Mutating a nanobody against a Peptococcus YlxR domain-containing protein

The surface covered by the nanobody was a mostly helical patch on the YlxR domain-containing protein from Peptococcus. It ran along a helix near the C-terminus, where acidic side chains lay among alanines and larger nonpolar residues, and extended to a neighbouring short loop and the helical turns on either side. All structures and outcomes here were computed: each verdict came from a score given to a predicted interface, and none from an assay.

Target sequence: MSKKVPVRTCLACGEKFPKRDLMRIVRTPEGDFHLDPSGKMQGRGAYLCKQSTCLANSVLRKRLQASFKTSVDDDQFAHLLEEVSAYVDQQ

Starting nanobody, a VHH of 116 residues: QVQLVESGGGLVRTGGSLRLSCAASGSTSSKYLFKWYRQAPGLQREWIATIGSSGTVYYASSVEGRFTGSRENEETVYLYLNNLEPEDTAVYYCEVLDLLTGQAYWGQGTQVTVSS

Modelled complex:
């Protein structure tokens, strides 16, 4: 096998997608969460697919906390979710 | 639980204007992101605008310059439809995303009909 497409798991739905079809979420050293469209932000990343059902998934906050092994407060979650939602709308 | 009430649709002539409104009820302790969509007969639902919790508005290219979104308060947004054309005829939907829970809610839609 000479070529492989990078695959990652969506943290909301748990299904696998080509990495290029996912949105990367990074936790900064300050503890904030941001969308990383370029893939170049430093830090641990998690991935989210662009489907509306995954963006409006009631378990997303819990999955984010599990993936990054930290609590996620109201302001952190609201800011991330707004950023991600706006990004998807403009694609 | 959030309930959405859309209003302001109607029949208008080409070149006319309408103001749509979307009001979320149920809790004032949450943060809301509002989105506007439309769906013409036989077409897929089209995103047209997003009104962020801070009042920043993002537009689809198809409506930019003609439609203006605004936020009255935490629970109510408007969409001003200007220079309407028959191609703007559609059911206009509001979606609200509760930014604290991740839950999304949809309105029933309001019909906009633009006559020649």
């Amino acid at each position: 096998m000479s070529k492989k497409v990078p695959v990652r798991t969506c943290l909301a739905c748990g299904e696998k997608f080509p990495k290029r079809d996912l949105m990367r979420i990074v936790r900064t050293p300050e503890g904030d969460f941001h969308l990383d469209p370029s893939g170049k932000m430093q830090g641990r990343g998690a991935y989210l697919c662009k489907q509306s059902t995954c963006l409006a998934n009631s378990v997303l906050r819990k999955r984010l906390q599990a993936s990054f092994k930290t609590s996620v407060d109201d302001d952190q979650f609201a800011h991330l979710l707004e950023e991600v939602s706006a990004y998807v709308d403009q694609q | 639980q959030v309930q959405l009430v859309e209003s302001g649709g109607g029949l208008v002539r080409t070149g006319g204007s309408l103001r749509l409104s979307c009001a979320a009820s149920g809790s004032t302790s949450s943060k809301y992101l509002f989105k506007w969509y439309r769906q013409a007969p036989g077409l897929q639902r089209e995103w047209i605008a997003t009104i962020g919790s801070s009042g920043t508005v993002y537009y689809a290219s198809s409506v930019e310059g003609r439609f203006t979104g605004s936020r009255e308060n935490e629970e109510t947004v408007y969409l001003y439809l200007n220079n309407l054309e028959p191609e703007d005829t559609a059911v206009y939907y509001c979606e609200v995303l509760d930014l604290l829970t991740g839950q999304a809610y949809w309105g029933q839609g309001t019909q906009v009909t633009v006559s020649s």

Residues are numbered sequentially along each chain, without an antibody numbering scheme. In the starting model, the binder's Lys31 in CDR1 formed a salt bridge with target Asp75, and its Lys35 bonded to target Ser85 and Asp89. In CDR2, Thr50 and Ser53 made hydrogen bonds to target Asp89 and Glu82, respectively. Three CDR3 leucines, Leu97, Leu99 and Leu100, lay along the target helix between Asp74 and Glu82.

Leu99→Tyr, in CDR3, was predicted to be strongly deleterious. The leucine had rested against target Ala78, Leu81 and Glu82, whereas the mutant could not be placed on the target with confidence. A tyrosine ring is longer, flatter and more polar at its tip, and it probably did not fit a space that suited a compact aliphatic group. The starting design was kept.

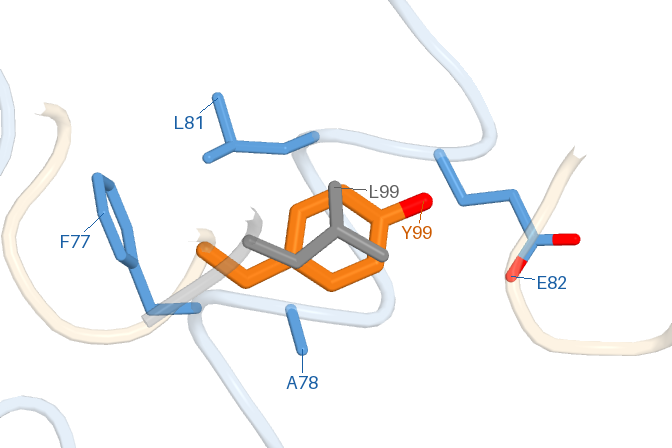
Leu99→Tyr beside target Phe77, Ala78, Leu81 and Glu82, with the old side chain in gray, the new one in orange and the target's residues in blue. Dashes in these pictures mark polar contacts in a single prediction; only those that persist from model to model count as bonds in the text.

The CDR2 mutation Gly52→Thr was far superior by the score. Glycine had only grazed target Glu82, but threonine packed against it. Elsewhere, the backbone of binder Gly102 gained a hydrogen bond to the backbone of target Asn57. The added side chain may have filled a gap and stiffened CDR2, letting the whole nanobody settle a little differently. This mutant became the best design so far, and Thr52 was carried forward.

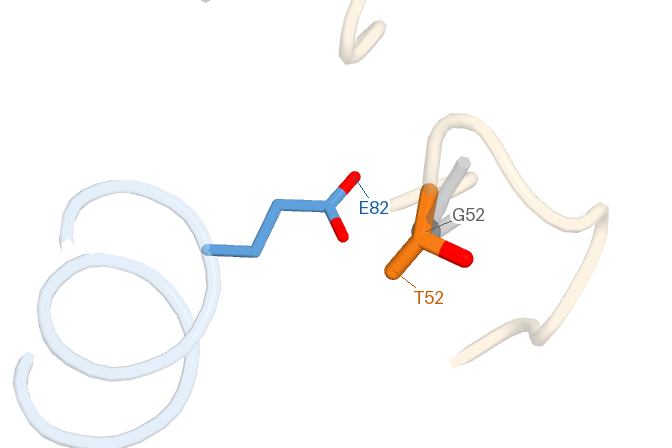
Gly52→Thr with target Glu82.

Shortening a CDR1 side chain with Leu33→Val was predicted to diminish binding. Valine still lay against target Glu82, as leucine had, but binder Leu97 lost the contact it made with target Ala56 in the Thr52 design. The shorter, β-branched residue may have given less support to the neighbouring CDR3. Leu33 was retained.

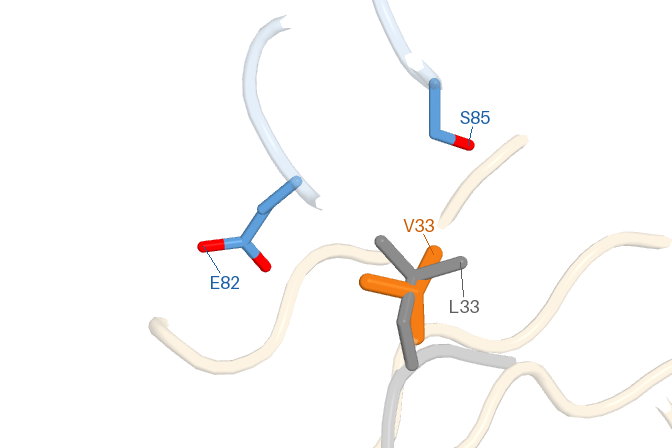
Leu33→Val with target Glu82 and Ser85.

Leu97→Phe, in CDR3, was far inferior by the score. The ring reached target Leu55 and Leu81 as well as Ala56, which the leucine had already touched. However, binder Leu33 and Thr52 both came away from target Glu82, and the backbone bond between binder Gly102 and target Asn57 disappeared. The bulkier residue seemed to have won its local contacts by propping the rest of the interface apart, and it was not kept.

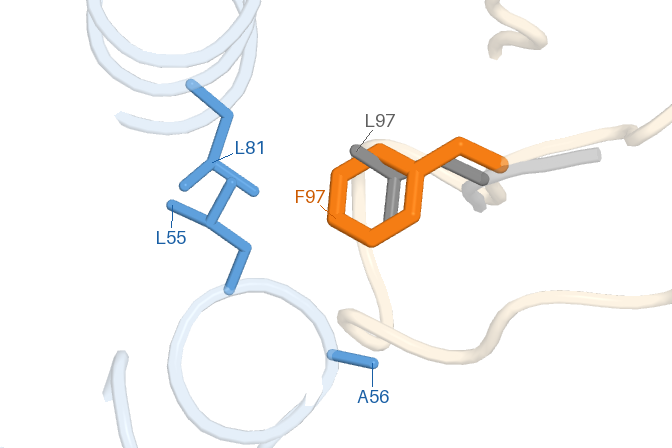
Leu97→Phe with target Leu55, Ala56 and Leu81.

Further along CDR3, Leu100→Glu was predicted to diminish binding severely. Leu100 had packed against target Asp74 and formed a backbone hydrogen bond with target Arg61. With glutamate, no reliable complex emerged. Although an arginine was close by, the likely explanation was repulsion between the new carboxylate and Asp74, on a helix already rich in acidic residues. The Thr52 design remained in place.

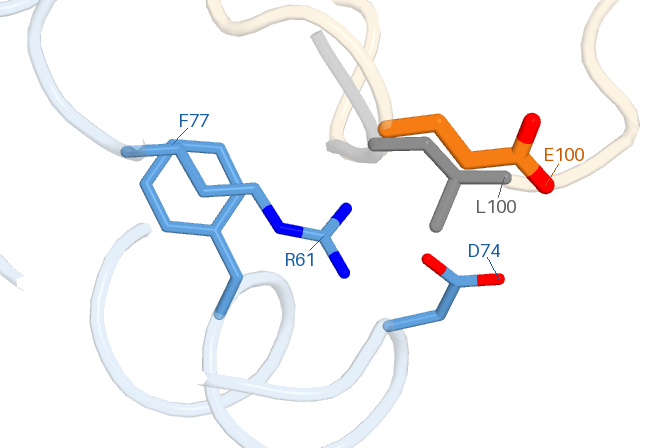
Leu100→Glu with target Arg61, Asp74 and Phe77.

The triple mutant Tyr58→Leu/Leu97→Ile/Ala104→Asp was predicted to be highly deleterious. The nanobody shifted to a different part of the target. In CDR2, binder position 58 exchanged target Ala86 for Gln51, and in CDR3, position 97 exchanged target Ala56 for Pro18. Binder Ala104 had hardly reached target Ala56, while the new aspartate lay against target Lys3 and Val5, shared a backbone hydrogen bond with Lys3 and formed a salt bridge with Arg20.

Binder Leu33 and Thr52 no longer touched target Glu82, and the backbone bond to target Asn57 was lost. The added negative charge may have favored the basic N-terminal region over the acidic helix, but the three mutations could not be separated. None was carried forward.

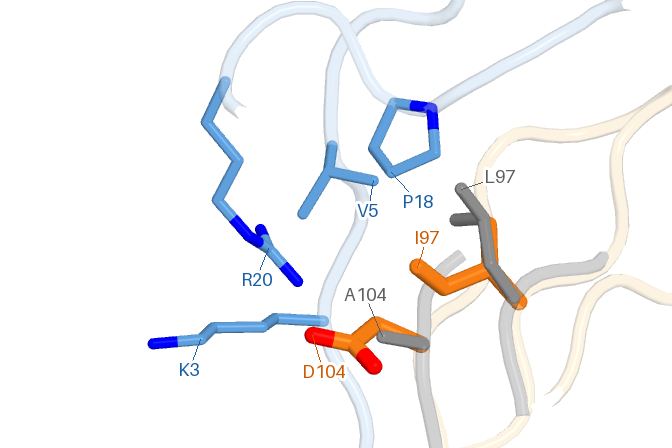
Ala104→Asp and Leu97→Ile with target Lys3, Val5, Pro18 and Arg20, the old binder laid onto the new pose.

With Ser53→Asn in CDR2, the design was inferior by the score. Serine had held target Glu82 through both a backbone and a side-chain hydrogen bond, and asparagine preserved only the backbone one. An amide can also donate to a carboxylate, but its extra length apparently placed the donor poorly, with no new packing to compensate. Ser53 stayed.

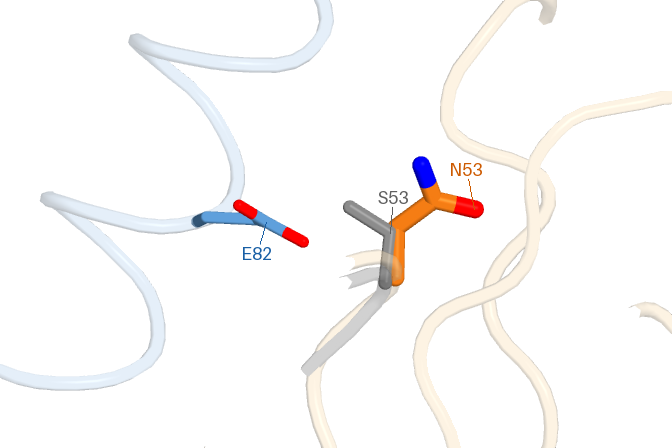
Ser53→Asn with target Glu82.

Gly102→Thr, in CDR3, was predicted to be neutral. In place of glycine's backbone-to-backbone bond with target Asn57, threonine hydrogen-bonded to the main chain of target Ala56 and Asn57 and packed against Ala56, Phe77 and Leu81. At the same time, binder Leu97 left target Ala56, and binder Leu100 lost its bond to target Arg61. The gains and losses appeared to cancel, so the best design so far was unchanged.

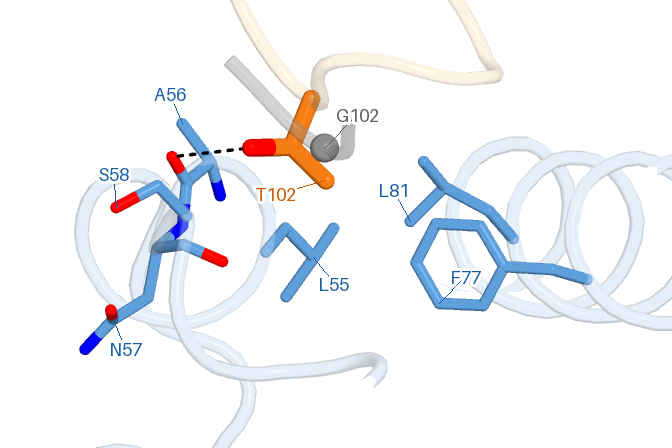
Gly102→Thr with target Leu55, Ala56, Asn57, Ser58, Phe77 and Leu81.

Leu33→Lys was predicted to cause a large loss of binding. The leucine's packing against target Glu82 gave way to a model with no dependable placement of the nanobody. A lysine near a glutamate might look attractive, but this position was probably too enclosed for a charged group, which must shed water when buried and needs a well-placed partner in return. The mutation was discarded.

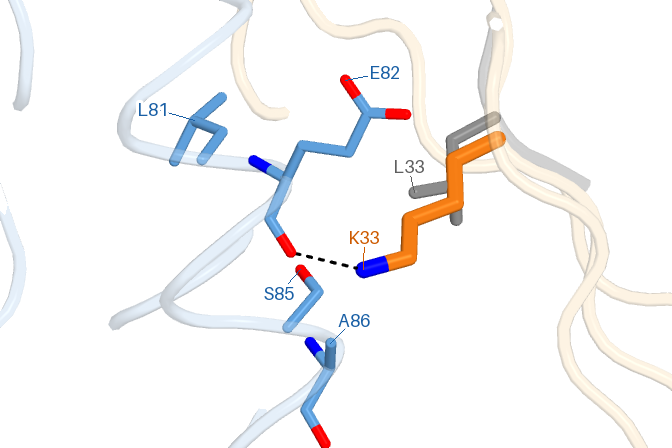
Leu33→Lys with target Leu81, Glu82, Ser85 and Ala86.

The combination Ser53→Lys/Leu99→Ile/Leu100→Tyr was much inferior by the score. It altered three contacts at once: the hydrogen bonds from binder Ser53 to target Glu82, the fit of Leu99 against target Ala78, Leu81 and Glu82, and the seat of Leu100 beside target Arg61 and Asp74. The predicted complex was too uncertain to show what replaced them. Given the earlier sensitivity of position 99, the differently branched isoleucine was one suspect, though nothing isolated it. All three were dropped.

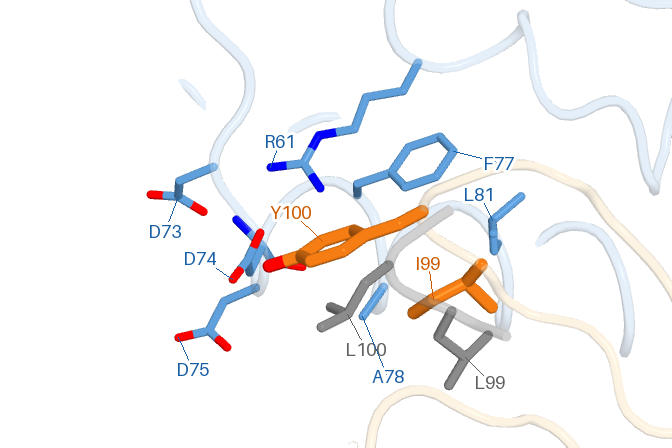
Leu99→Ile and Leu100→Tyr with target Arg61, Asp73, Asp74, Asp75, Phe77, Ala78 and Leu81, the mutant laid onto the earlier design's pose.

Leu33→Ser/Tyr58→Trp/Gly102→Leu, with one mutation in each CDR, was predicted to be very deleterious. The original residues had contacted target Glu82, Ala86 and Asn57, respectively, and the mutant had no convincing bound arrangement. A small polar serine at position 33 would have removed nonpolar bulk where valine had already fared poorly, but either of the two enlarged side chains could also have contributed. The Thr52 design was again retained.

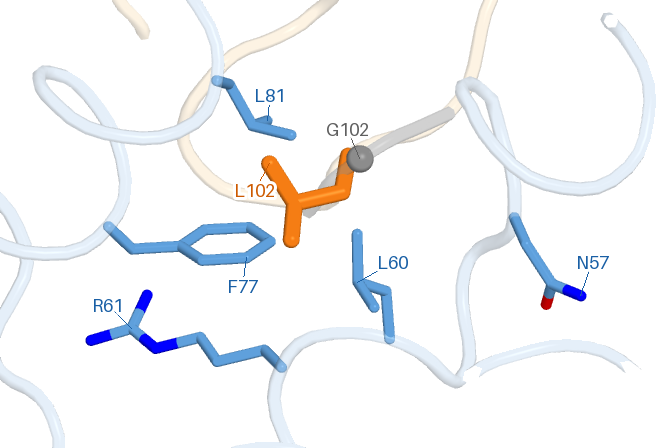
Gly102→Leu with target Asn57, Leu60, Arg61, Phe77 and Leu81, the mutant laid onto the earlier design's pose.

For Leu100→Lys, predicted binding was essentially unchanged. Lysine reproduced both of the leucine's contacts, the backbone hydrogen bond to target Arg61 and the packing against target Asp74, without forming a salt bridge. Its methylene groups presumably stood in for the leucine. The contrast with glutamate suggested that the sign of the charge mattered here more than charge as such. With nothing gained, Leu100 was kept.

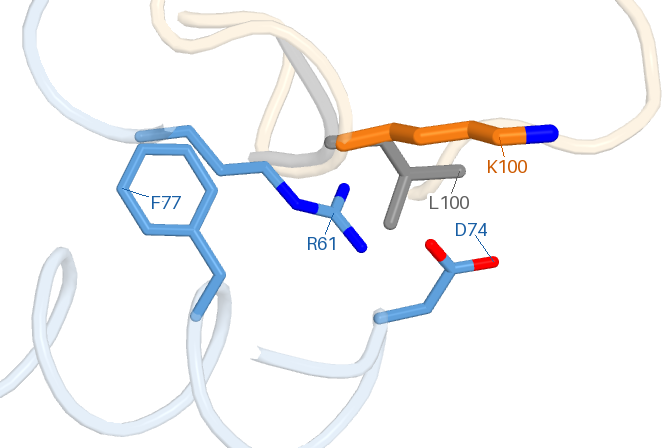
Leu100→Lys with target Arg61, Asp74 and Phe77.

Thr50→Ser/Ser53→Lys/Gly102→Leu was about level with the best design so far by the score. Binder position 50 lost its hydrogen bond to target Asp89 and only brushed that residue. Lys53 kept the backbone bond to target Glu82 and traded serine's side-chain bond for packing against Ala78 and Glu82. Leu102 gave up the bond to target Asn57 but lay against Ala56, Phe77 and Leu81. Binder Lys31 and framework Trp47 gained contacts with target Asp74 and Gln90, respectively, while binder Leu97 lost target Ala56 and Leu100 lost its bond to target Arg61.

Added packing seemed to offset the missing hydrogen bonds, and the mutant was not adopted. It did show that Lys53 and Leu102 could be accommodated, which shifted suspicion toward their companions in the two earlier triple mutants.

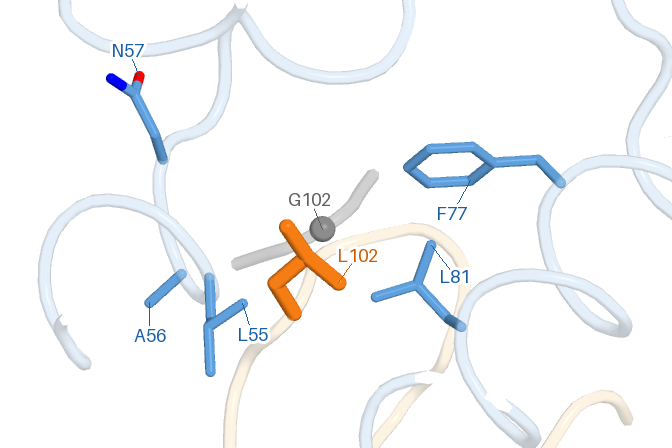
Gly102→Leu with target Leu55, Ala56, Asn57, Phe77 and Leu81.

Leu33→Met/Thr101→Ile/Gly102→Ser was predicted to boost binding. Met33 kept the contact with target Glu82 and extended to target Ser85. In CDR3, Thr101 had only skimmed target Asn57, Ser58 and Phe77, and isoleucine skimmed Ser58 alone. Ser102 preserved the backbone bond to target Asn57, added a hydroxyl bond to the same residue's main chain, and packed against target Ala56 and Phe77.

Unlike threonine or leucine at position 102, serine came without the loss of neighbouring CDR3 contacts, perhaps because it was smaller. The flexible, nonpolar methionine was an equally plausible contributor, so the credit belonged to the set. This became the best design so far, with all three mutations carried forward.

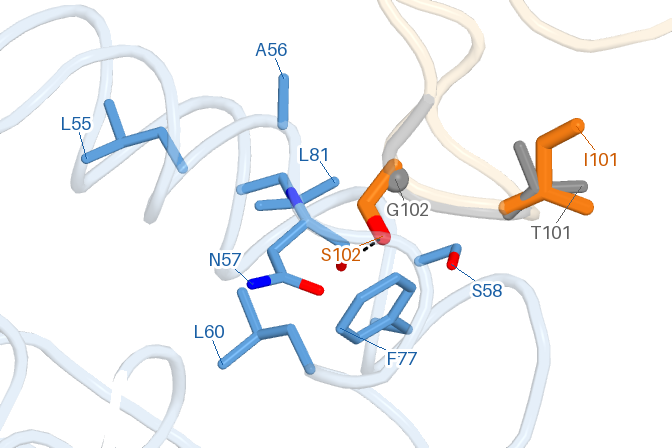
Gly102→Ser and Thr101→Ile with target Leu55, Ala56, Asn57, Ser58, Leu60, Phe77 and Leu81.

On that background, Tyr32→Leu/Tyr58→Arg/Leu100→Phe was predicted to be beneficial. Binder position 32, in CDR1, made no lasting contact with the target before or after. Arg58 kept the tyrosine's packing against target Ala86 and added a hydrogen bond to Ser85 and a salt bridge with Asp89. Phe100 retained the contacts with target Arg61 and Asp74 and also covered Ala78. Binder Met33 lost its contact with target Glu82, and Lys35 packed less against target Asp89, although their salt bridge survived.

A second positive charge at Asp89 and a broader nonpolar face over Ala78 both suited the helix, but their individual effects were not resolved. The triple mutant took over as the best design so far.

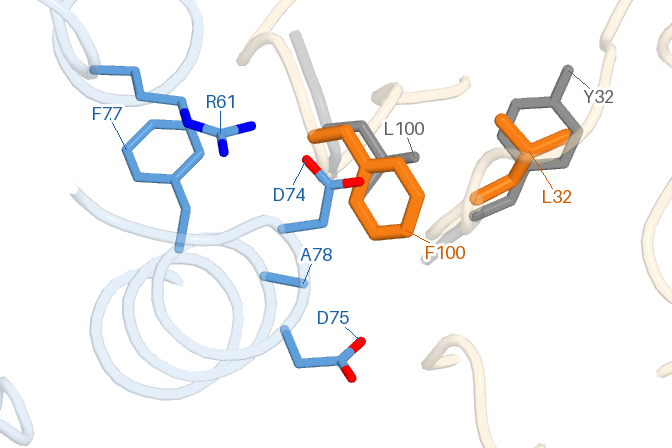
Leu100→Phe and Tyr32→Leu with target Arg61, Asp74, Asp75, Phe77 and Ala78.

Thr50→Lys/Asp98→Gly/Phe100→Ser was predicted to diminish binding sharply, and the model no longer settled on a trustworthy complex. Binder Thr50 had been hydrogen-bonded to target Asp89, where a lysine may have crowded binder Lys35 and Arg58. Binder Asp98 had no stable target contact, but glycine could have loosened CDR3. Serine at position 100 removed the ring that had covered target Asp74 and Ala78. Any of these could have been responsible, and none was kept.

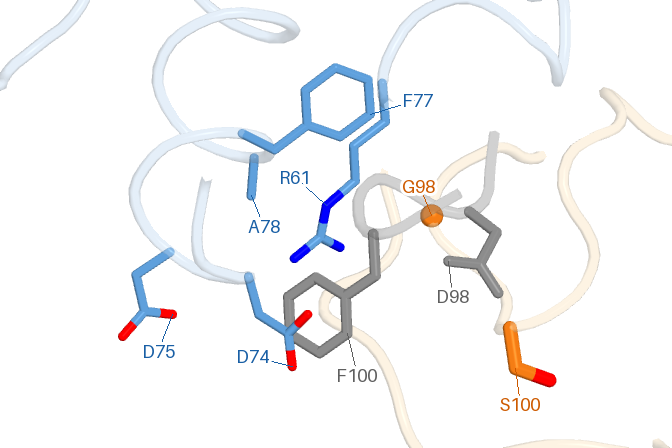
Phe100→Ser and Asp98→Gly with target Arg61, Asp74, Asp75, Phe77 and Ala78, the mutant laid onto the earlier design's pose.

The best design overall therefore carried Tyr32→Leu/Leu33→Met/Gly52→Thr/Tyr58→Arg/Leu100→Phe/Thr101→Ile/Gly102→Ser. It was far superior to the starting nanobody by the score, and its interface was predicted with confidence.

Final sequence: QVQLVESGGGLVRTGGSLRLSCAASGSTSSKLMFKWYRQAPGLQREWIATITSSGTVRYASSVEGRFTGSRENEETVYLYLNNLEPEDTAVYYCEVLDLFISQAYWGQGTQVTVSS

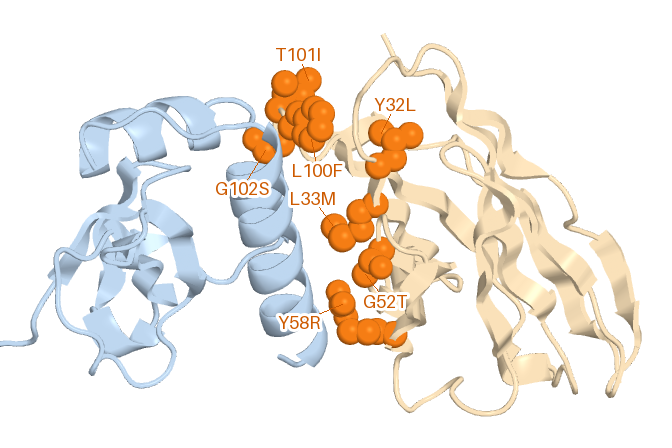
The whole final complex, with the target in pale blue, the binder in pale orange and the side chains that differ from the start as orange spheres.

The predictions favored a binder that met the target helix's acidic residues with well-placed polar groups. Binder Lys31 paired with target Asp75, Ser53 bonded to Glu82, and Lys35, Thr50 and Arg58 converged on Asp89, with framework Trp47 packed alongside. Threonine at binder position 52 gave the one large gain traceable to a single mutation, although its packing against Glu82 was not a feature of the final model.

Between these polar sites, the predictions favored nonpolar side chains of the right size: leucine or methionine at binder position 33, leucine at 97 against target Ala56, and leucine at 99 against Ala78, Leu81 and Glu82. Position 100 accepted leucine, lysine or, in combination, phenylalanine beside target Asp74, with its backbone bonded to Arg61. Position 102 tolerated several side chains, and the best design used a small hydroxyl to reach the main chain of target Asn57. The predictions argued against aromatic rings at binder positions 97 and 99, a shorter or charged residue at 33, asparagine at 53 and a negative charge at 100.